# Single-residue edits to a nanobody against a GspG domain protein

The target is a type II secretion system protein GspG C-terminal domain-containing protein from Verrucomicrobiota.

Target sequence: MRTLLLLALLVAALPGCKKRPAPEAPASVQPATPPDPQRDLAELSMAVRAYYLSQGKHPATLDDLVQARCIYRLPTAPPGKKYAIDAKKLEAVLVDQ

Starting nanobody, numbered sequentially along its chain: QVQLVESGGGLVQAGGSLRLSCAASGFTFSTAETYWYRQAPGKEREWVAAISSGGGITRYADSVKGRFTISRDNAKNTVYLQMNSLKPEDTAVYYCNVMIRSPGGSFTDYWGQGTQVTVSA

Predicted complex (target, then binder):
Amino acid sequence: MRTLLLLALLVAALPGCKKRPAPEAPASVQPATPPDPQRDLAELSMAVRAYYLSQGKHPATLDDLVQARCIYRLPTAPPGKKYAIDAKKLEAVLVDQ
Amino acid sequence: QVQLVESGGGLVQAGGSLRLSCAASGFTFSTAETYWYRQAPGKEREWVAAISSGGGITRYADSVKGRFTISRDNAKNTVYLQMNSLKPEDTAVYYCNVMIRSPGGSFTDYWGQGTQVTVSA
Repeated sequence: MRTLLLLALLVAALPGCKKRPAPEAPASVQPATPPDPQRDLAELSMAVRAYYLSQGKHPATLDDLVQARCIYRLPTAPPGKKYAIDAKKLEAVLVDQ
Repeated sequence: QVQLVESGGGLVQAGGSLRLSCAASGFTFSTAETYWYRQAPGKEREWVAAISSGGGITRYADSVKGRFTISRDNAKNTVYLQMNSLKPEDTAVYYCNVMIRSPGGSFTDYWGQGTQVTVSA
């Protein structure tokens, strides 16, 4: 009798961000939209919350949110400004560059 | 249409307990991550607690760890915040926030109207 090989299907059921489809290749270049800090701060803050809930740690950089697929891409900040993470509040903030 | 209604706030003496509820309608609650926030007069809103859609993961702000417990009942479309050992600094309007992941991987969120908690010395 042949020994049965146990197929261990390790399903990493990660809550939150990491189970999304691969990005589609772009069909065309789209024009950049103007910065919208109110919308962009809301979207970034939701990504920070989702990251913390799923990962159990604060994101170190904004790029961590993209790599964990909590946000598709980082928004562009207004001139002279940048987005940053307030880890204690689980939110994004707009600060001077 | 989405509605979130917080309840269970009130006046309590320091050291007392309250249980907040957030009743949800107009969306599939069992898919939403849920957050409690609070805002004291003249202060910025701050995060308090979070719970995953299935209820298996909870997180707390350091200021409330060991005193507050978040829970959910997906059959009743409700999230709870059990608040024990209340302090005057817990005085705030408490807000329920839900987040839903869209198919493209972005989130949309909704906020309730808030419920007042007042803790007297």

All structures and binding effects reported here are computed predictions rather than measurements.

## Trial 1. Position 35, threonine

Assuming the binder acquires threonine in place of Tyr35, in CDR1, the complex is predicted to be about as stable as before. The tyrosine packs against target Arg49 and hydrogen-bonds to its backbone, whereas the short threonine only grazes target Leu90. New contacts may compensate: binder Trp47 meets target Lys88, binder Phe107 meets target Ala42, and binder Arg101 forms a salt bridge with target Glu43. The starting design remains the parent sequence.

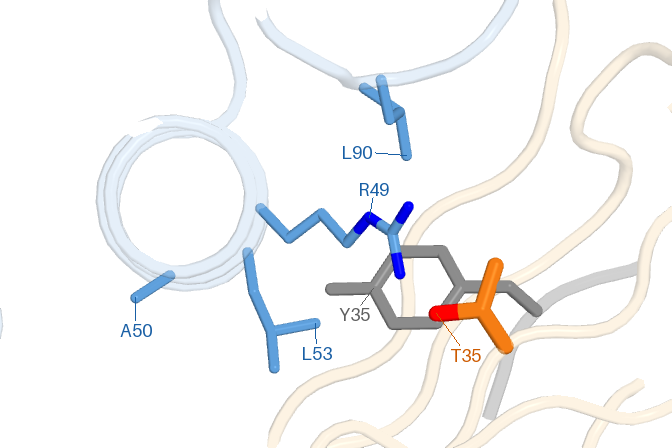
Threonine in place of Tyr35 beside target Arg49, Ala50, Leu53 and Leu90, with the old side chain gray, the new one orange and target residues blue. Throughout, dashed lines are the polar contacts of just the one model drawn; the text goes by what most predictions agree on, which may be fewer bonds.

## Trial 2. Position 109, glutamate

Engineered into the parent sequence, glutamate in place of Asp109, in CDR3, loosens predicted binding. The aspartate packs against target Met46 and forms a salt bridge with target Arg49. Glutamate keeps the charge and adds one methylene group, but the variant cannot be placed reliably on the target, so no contacts explain the loss. The edit is dropped.

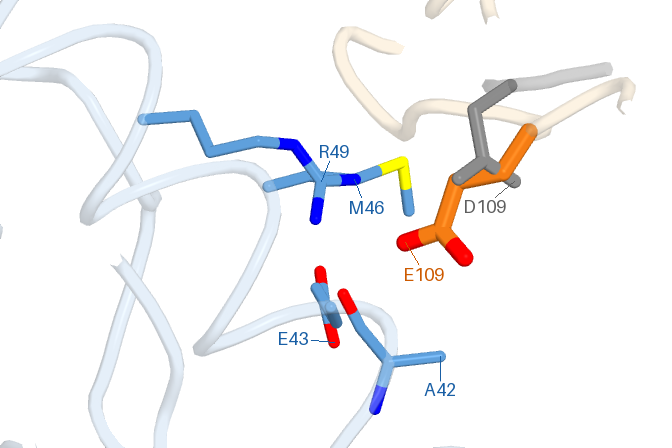
Glutamate in place of Asp109, laid onto the earlier pose, with target Ala42, Glu43, Met46 and Arg49.

## Trial 3. Position 35, glutamine

With glutamine in place of Tyr35, predicted binding goes down. Glutamine can form hydrogen bonds but lacks the ring that lies against target Arg49. Threonine also lacks it and is tolerated, so ring loss is an incomplete explanation. The binding orientation is too uncertain to reveal more, and the parent sequence stands.

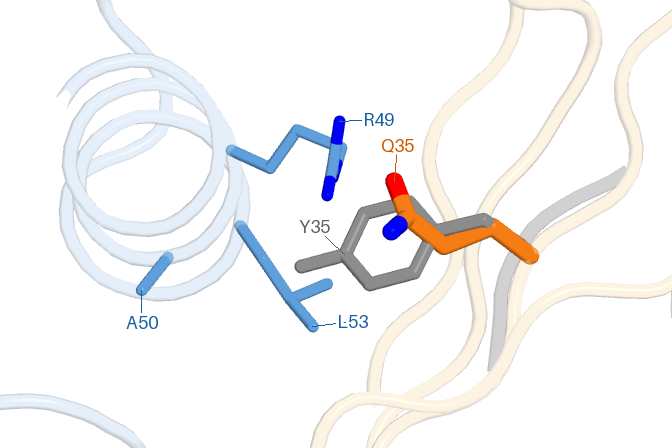
Glutamine in place of Tyr35, laid onto the earlier pose, with target Arg49, Ala50 and Leu53.

## Trial 4. Position 35, aspartate

Once aspartate is in place of Tyr35, the binder is expected to grip the target about as tightly as the parent sequence does. The tyrosine's packing and hydrogen bond give way to marginal contact with target Arg49 and Leu90, and no salt bridge forms at this position. As with threonine, binder Arg101 pairs with target Glu43, which may offset the loss. The edit is not kept.

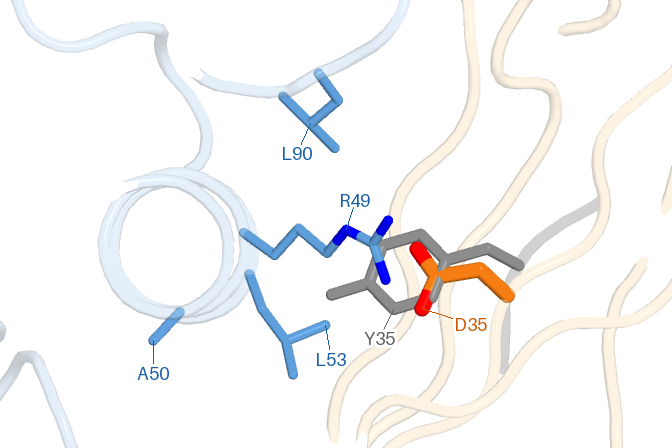
Aspartate in place of Tyr35, with target Arg49, Ala50, Leu53 and Leu90.

## Trial 5. Position 106, arginine

For the variant with arginine in place of Ser106, in CDR3, computed binding strength is higher than for the parent sequence. Serine only brushes target Glu43, while the longer, positive arginine forms a salt bridge with target Asp36 and packs against target Arg39. The bridge between binder Arg101 and target Glu43 also appears, so the gain cannot be assigned to a single contact. This variant becomes the parent sequence.

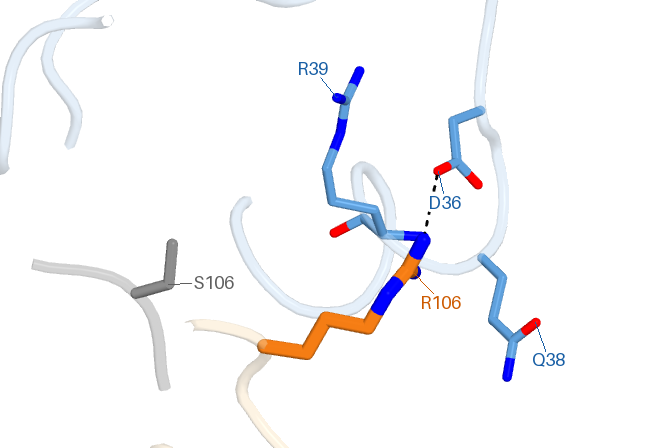
Arginine in place of Ser106, with the old binder laid onto the new pose, near target Asp36, Gln38 and Arg39.

## Trial 6. Position 101, tyrosine

Introducing tyrosine in place of Arg101, in CDR3, is predicted to lower binding. The salt bridge with target Glu43 disappears, and the neutral ring rests against target Glu24 instead. That packing is probably a poor substitute for a charge pair, and Arg101 stays.

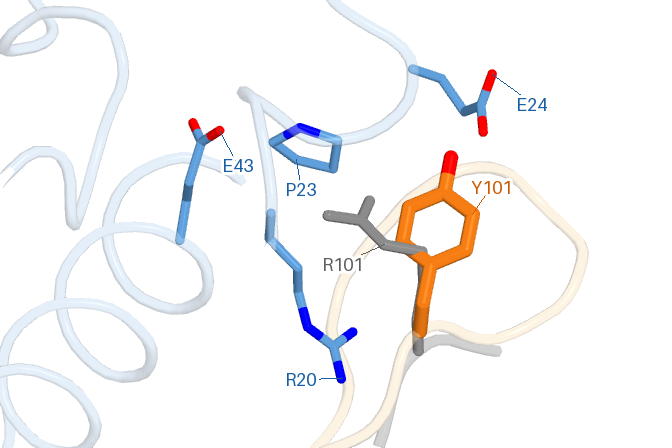
Tyrosine in place of Arg101, with target Arg20, Pro23, Glu24 and Glu43.

## Trial 7. Position 106, phenylalanine

If the binder acquires phenylalanine in place of Arg106, the modelled complex is about as stable as before. The ring preserves the packing against target Arg39 but cannot form the salt bridge with target Asp36. That bridge therefore appears dispensable, perhaps because water competes for both charges. The parent sequence keeps Arg106.

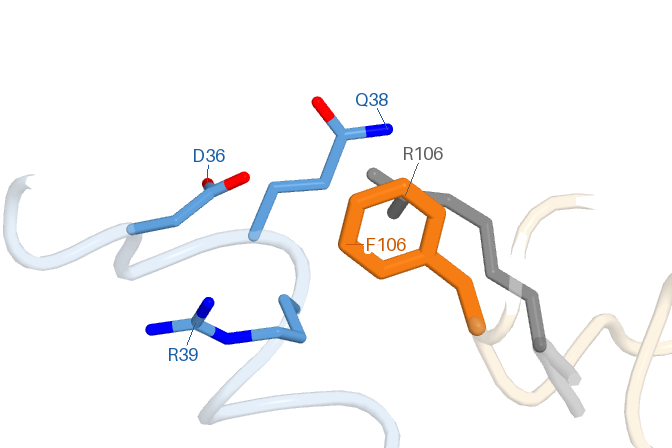
Phenylalanine in place of Arg106, with target Asp36, Gln38 and Arg39.

## Trial 8. Position 57, leucine

Built into the parent sequence, leucine in place of Ile57, in CDR2, roughly preserves predicted binding. Isoleucine packs against target Leu53, whereas its differently branched isomer only skims target Leu53 and Ser54. A salt bridge between binder Arg45 and target Glu91 is also lost. Neither contact seems critical, and the edit is not carried forward.

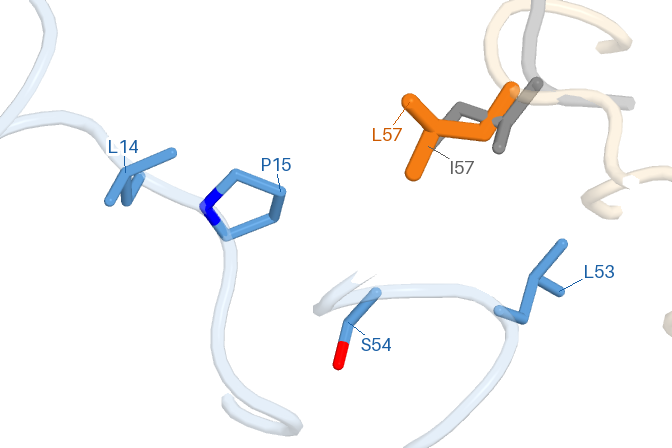
Leucine in place of Ile57, with target Leu14, Pro15, Leu53 and Ser54.

## Trial 9. Position 59, phenylalanine

With phenylalanine in place of Arg59, in CDR2, computed binding falls. Arginine lies against target Tyr52, Leu53 and Gly56 and hydrogen-bonds to the Leu53 backbone. The phenylalanine side chain cannot donate that bond, and the binder adopts a different pose, with the ring against target Tyr52, Lys89 and Leu90. Arginine's combination of reach and hydrogen bonding may help set the orientation, and it is retained.

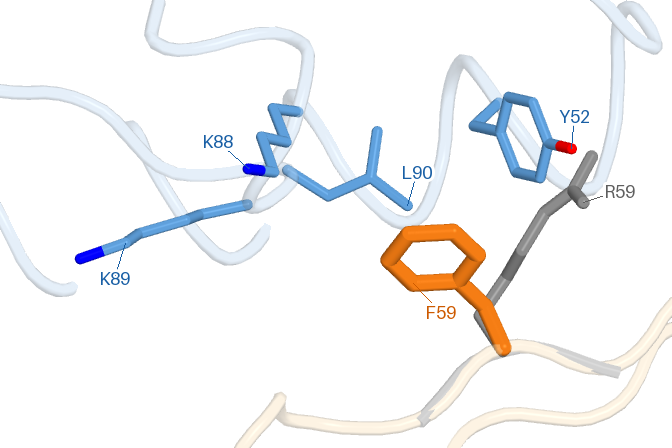
Phenylalanine in place of Arg59, with the old binder laid onto the new pose, near target Tyr52, Lys88, Lys89 and Leu90.

## Trial 10. Position 109, glutamine

Once glutamine is in place of Asp109, the binder is expected to grip the target more tightly than the parent sequence does. A hydrogen bond replaces the salt bridge with target Arg49, and binder Met99 gains packing against that same arginine. A neutral amide may be cheaper to shield from water than a carboxylate. Length alone is an unlikely explanation, since the similarly sized glutamate fares poorly in trial 2, though in an earlier parent sequence. The edit is carried forward alongside Arg106.

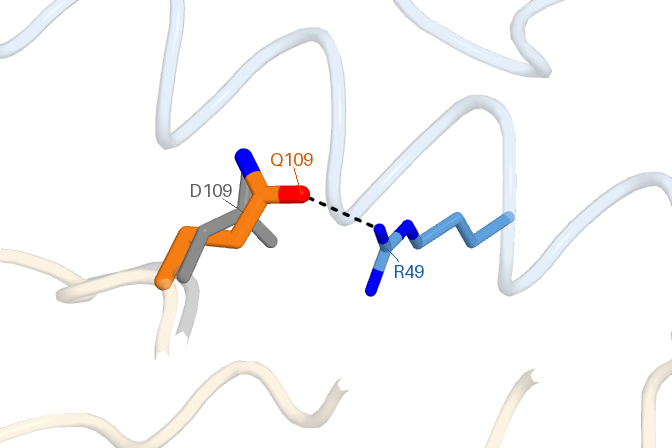
Glutamine in place of Asp109, with target Arg49.

## Trial 11. Position 101, phenylalanine

For the variant with phenylalanine in place of Arg101, predicted binding strength is lower than for the parent sequence. The salt bridge with target Glu43 is lost, the ring finds no lasting partner, and binder Met99 leaves target Ala42. Together with the tyrosine result, this suggests that the position favors a positive charge over an aromatic ring. The edit is discarded.

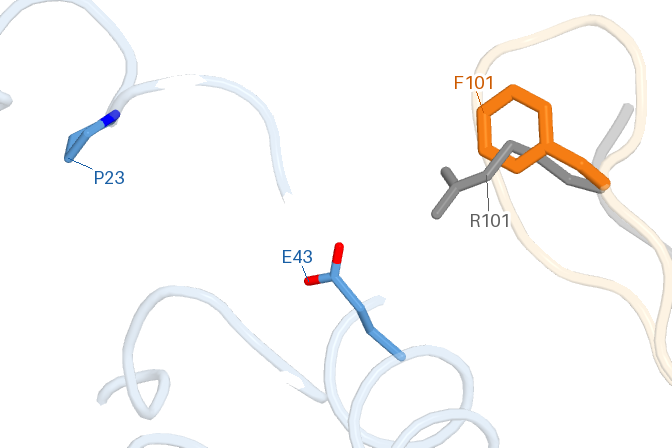
Phenylalanine in place of Arg101, with target Pro23 and Glu43.

## Trial 12. Position 59, glutamine

Introducing glutamine in place of Arg59 lowers predicted binding sharply. In this parent sequence, arginine hydrogen-bonds to the backbone of target Tyr52, Leu53 and Ser54 and packs against target Tyr52, Leu53 and Gly56. The variant binds in another pose, where glutamine contacts target Glu43 and Met46 and hydrogen-bonds to the Glu43 backbone. Both replacements of Arg59 thus reorient the binder, which suggests that its long, multiply bonding side chain is an anchor. Arg59 stays.

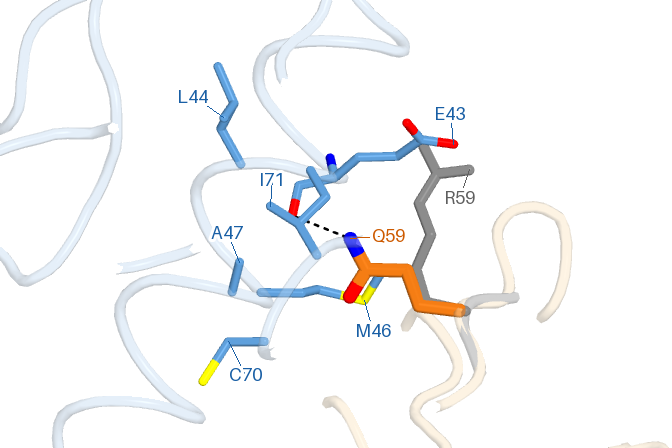
Glutamine in place of Arg59, with the old binder laid onto the new pose, near target Glu43, Leu44, Met46, Ala47, Cys70 and Ile71.

## Trial 13. Position 52, threonine

Assuming the binder acquires threonine in place of Ser52, in CDR2, the predicted complex is about as stable as before. The extra methyl group turns a glancing contact with target Leu53 into packing. However, binder Ile57 loses its own packing on that leucine, and binder Arg59 loses its hydrogen bond to the target Ser54 backbone. The changes appear to cancel, and the parent sequence is unchanged.

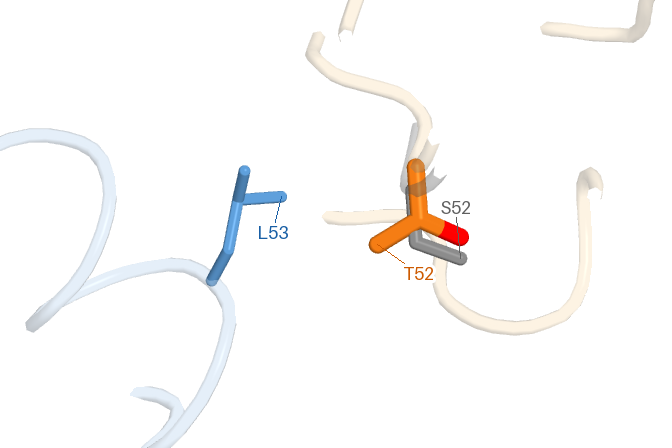
Threonine in place of Ser52, with target Leu53.

## Trial 14. Position 107, glycine

Engineered into the parent sequence, glycine in place of Phe107, in CDR3, leaves computed binding about level. The ring packs against target Glu43 and Met46, while glycine makes only faint contact with these residues and target Ala42. Binder Met99 loses its packing on target Ala42 and Arg49, but binder Arg101 moves against target Met46 and may partly cover for the ring. Phenylalanine seems to offer little net benefit here, although the edit is not adopted.

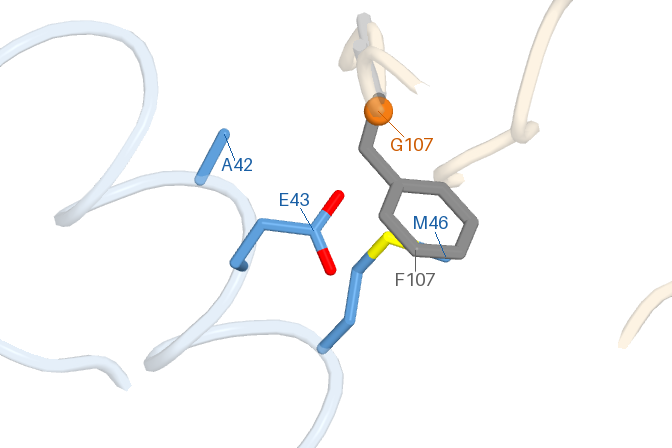
Glycine in place of Phe107, with target Ala42, Glu43 and Met46.

## Trial 15. Position 106, threonine

With threonine in place of Arg106, predicted binding stays about the same. Like phenylalanine, threonine gives up the salt bridge with target Asp36 and still packs against target Arg39. Neither a large side chain nor a positive charge appears necessary. The parent sequence is retained.

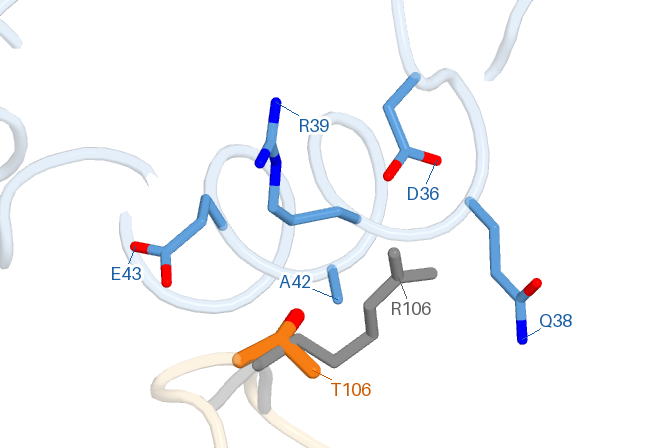
Threonine in place of Arg106, with target Asp36, Gln38, Arg39, Ala42 and Glu43.

## Trial 16. Position 106, glutamate

Once glutamate is in place of Arg106, the binder is expected to grip the target far more loosely than the parent sequence does. The arginine contacts target Asp36 and Arg39, but the variant yields no dependable pose for comparison. Because neutral replacements are tolerated, repulsion from target Asp36 or Glu43 is a more plausible cause than loss of the salt bridge. The edit is dropped.

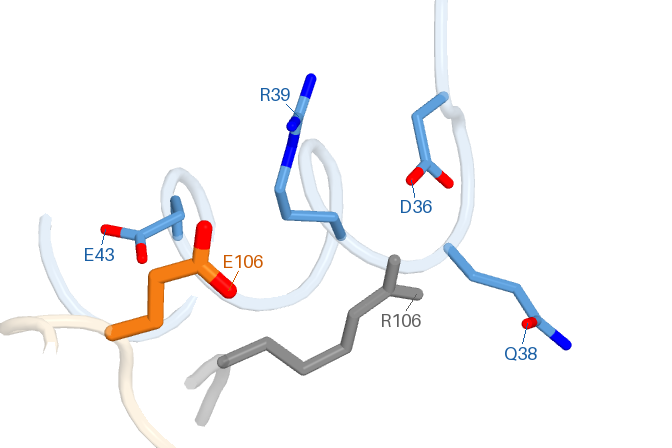
Glutamate in place of Arg106, laid onto the earlier pose, with target Asp36, Gln38, Arg39 and Glu43.

## Trial 17. Position 35, asparagine

For the variant with asparagine in place of Tyr35, computed binding strength is far lower than for the parent sequence. The tyrosine now packs against target Arg49 and Leu90, whereas asparagine scarcely reaches Arg49, and the pose shifts. Binder Gln109 gains contact with target Met46, but the framework loosens: binder Tyr37 and Glu44 stop packing on target Lys89, and binder Trp47 loses a backbone hydrogen bond with target Lys88.

The contacts do not fully explain why the similarly small threonine and aspartate are tolerated. Those variants come from the starting design and gain the Arg101 salt bridge, which this parent sequence already has. Tyr35 stays.

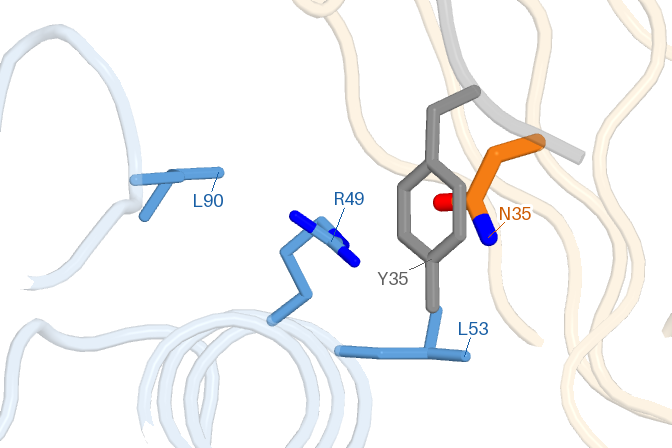
Asparagine in place of Tyr35, with target Arg49, Leu53 and Leu90.

## Trial 18. Position 107, isoleucine

Introducing isoleucine in place of Phe107 is predicted to raise binding. Isoleucine keeps the packing against target Glu43 and Met46 and adds target Ala42. A compact, branched side chain may fit this helical surface better than a flat ring, while supplying packing that glycine cannot. The gain comes even though binder Arg106 loses its contacts with target Asp36 and Arg39. The edit is kept.

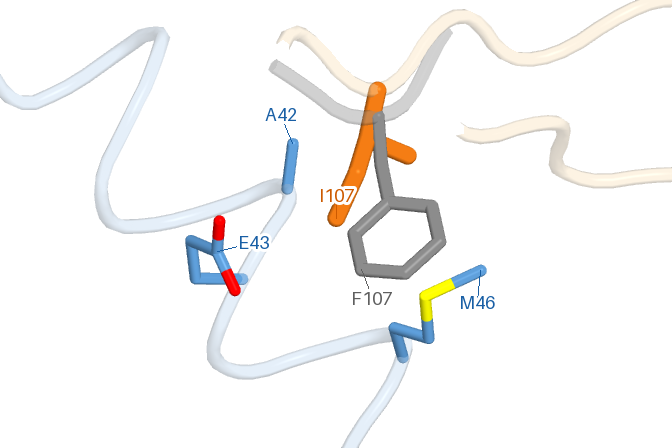
Isoleucine in place of Phe107, with target Ala42, Glu43 and Met46.

## The final design and what the target favors

The best design overall carries Arg106, Ile107 and Gln109, all in CDR3. Its interface is modelled with confidence, and its predicted binding is far stronger than that of the starting design.

Final sequence: QVQLVESGGGLVQAGGSLRLSCAASGFTFSTAETYWYRQAPGKEREWVAAISSGGGITRYADSVKGRFTISRDNAKNTVYLQMNSLKPEDTAVYYCNVMIRSPGGRITQYWGQGTQVTVSA

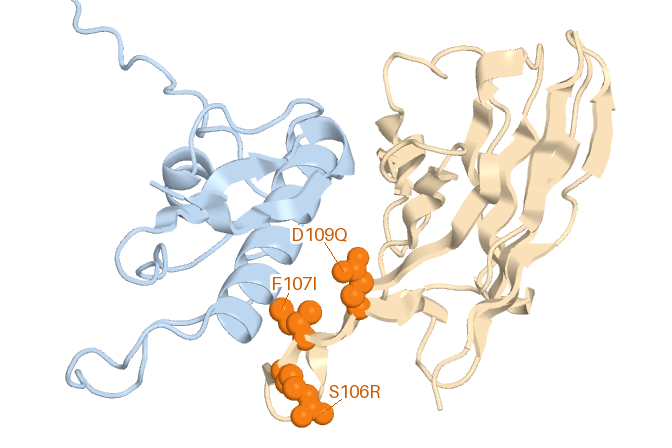
The whole final complex, with the target pale blue, the binder pale orange and the side chains that differ from the start as orange spheres.

The predictions favor a binder that covers the target's helical surface from Ala42 to Leu53. At one end, they favor a positive binder residue, Arg101, opposite target Glu43, and aliphatic packing from binder Ile107 and Met99 on target Ala42 and Met46. Target Arg49 takes hydrogen bonds from neutral binder residues Tyr37, Asn97 and Gln109, with binder Tyr35 and Met99 packed against it.

At the other end, binder Arg59 appears to anchor the pose by bonding to the backbone of target Tyr52 and Leu53, while binder Glu33, Ala50 and Ile57 pack on that leucine. Framework residues Tyr37, Glu44 and Trp47 of the binder hold the target's Lys88 to Leu90 segment, although no trial tests them directly.

Binder position 106 accepts arginine, phenylalanine or threonine, and the conservative edits at 52 and 57 make little predicted difference. The predictions disfavor glutamate at binder positions 106 and 109, aromatic rings at 101, glutamine or asparagine at 35, and either tested replacement for Arg59.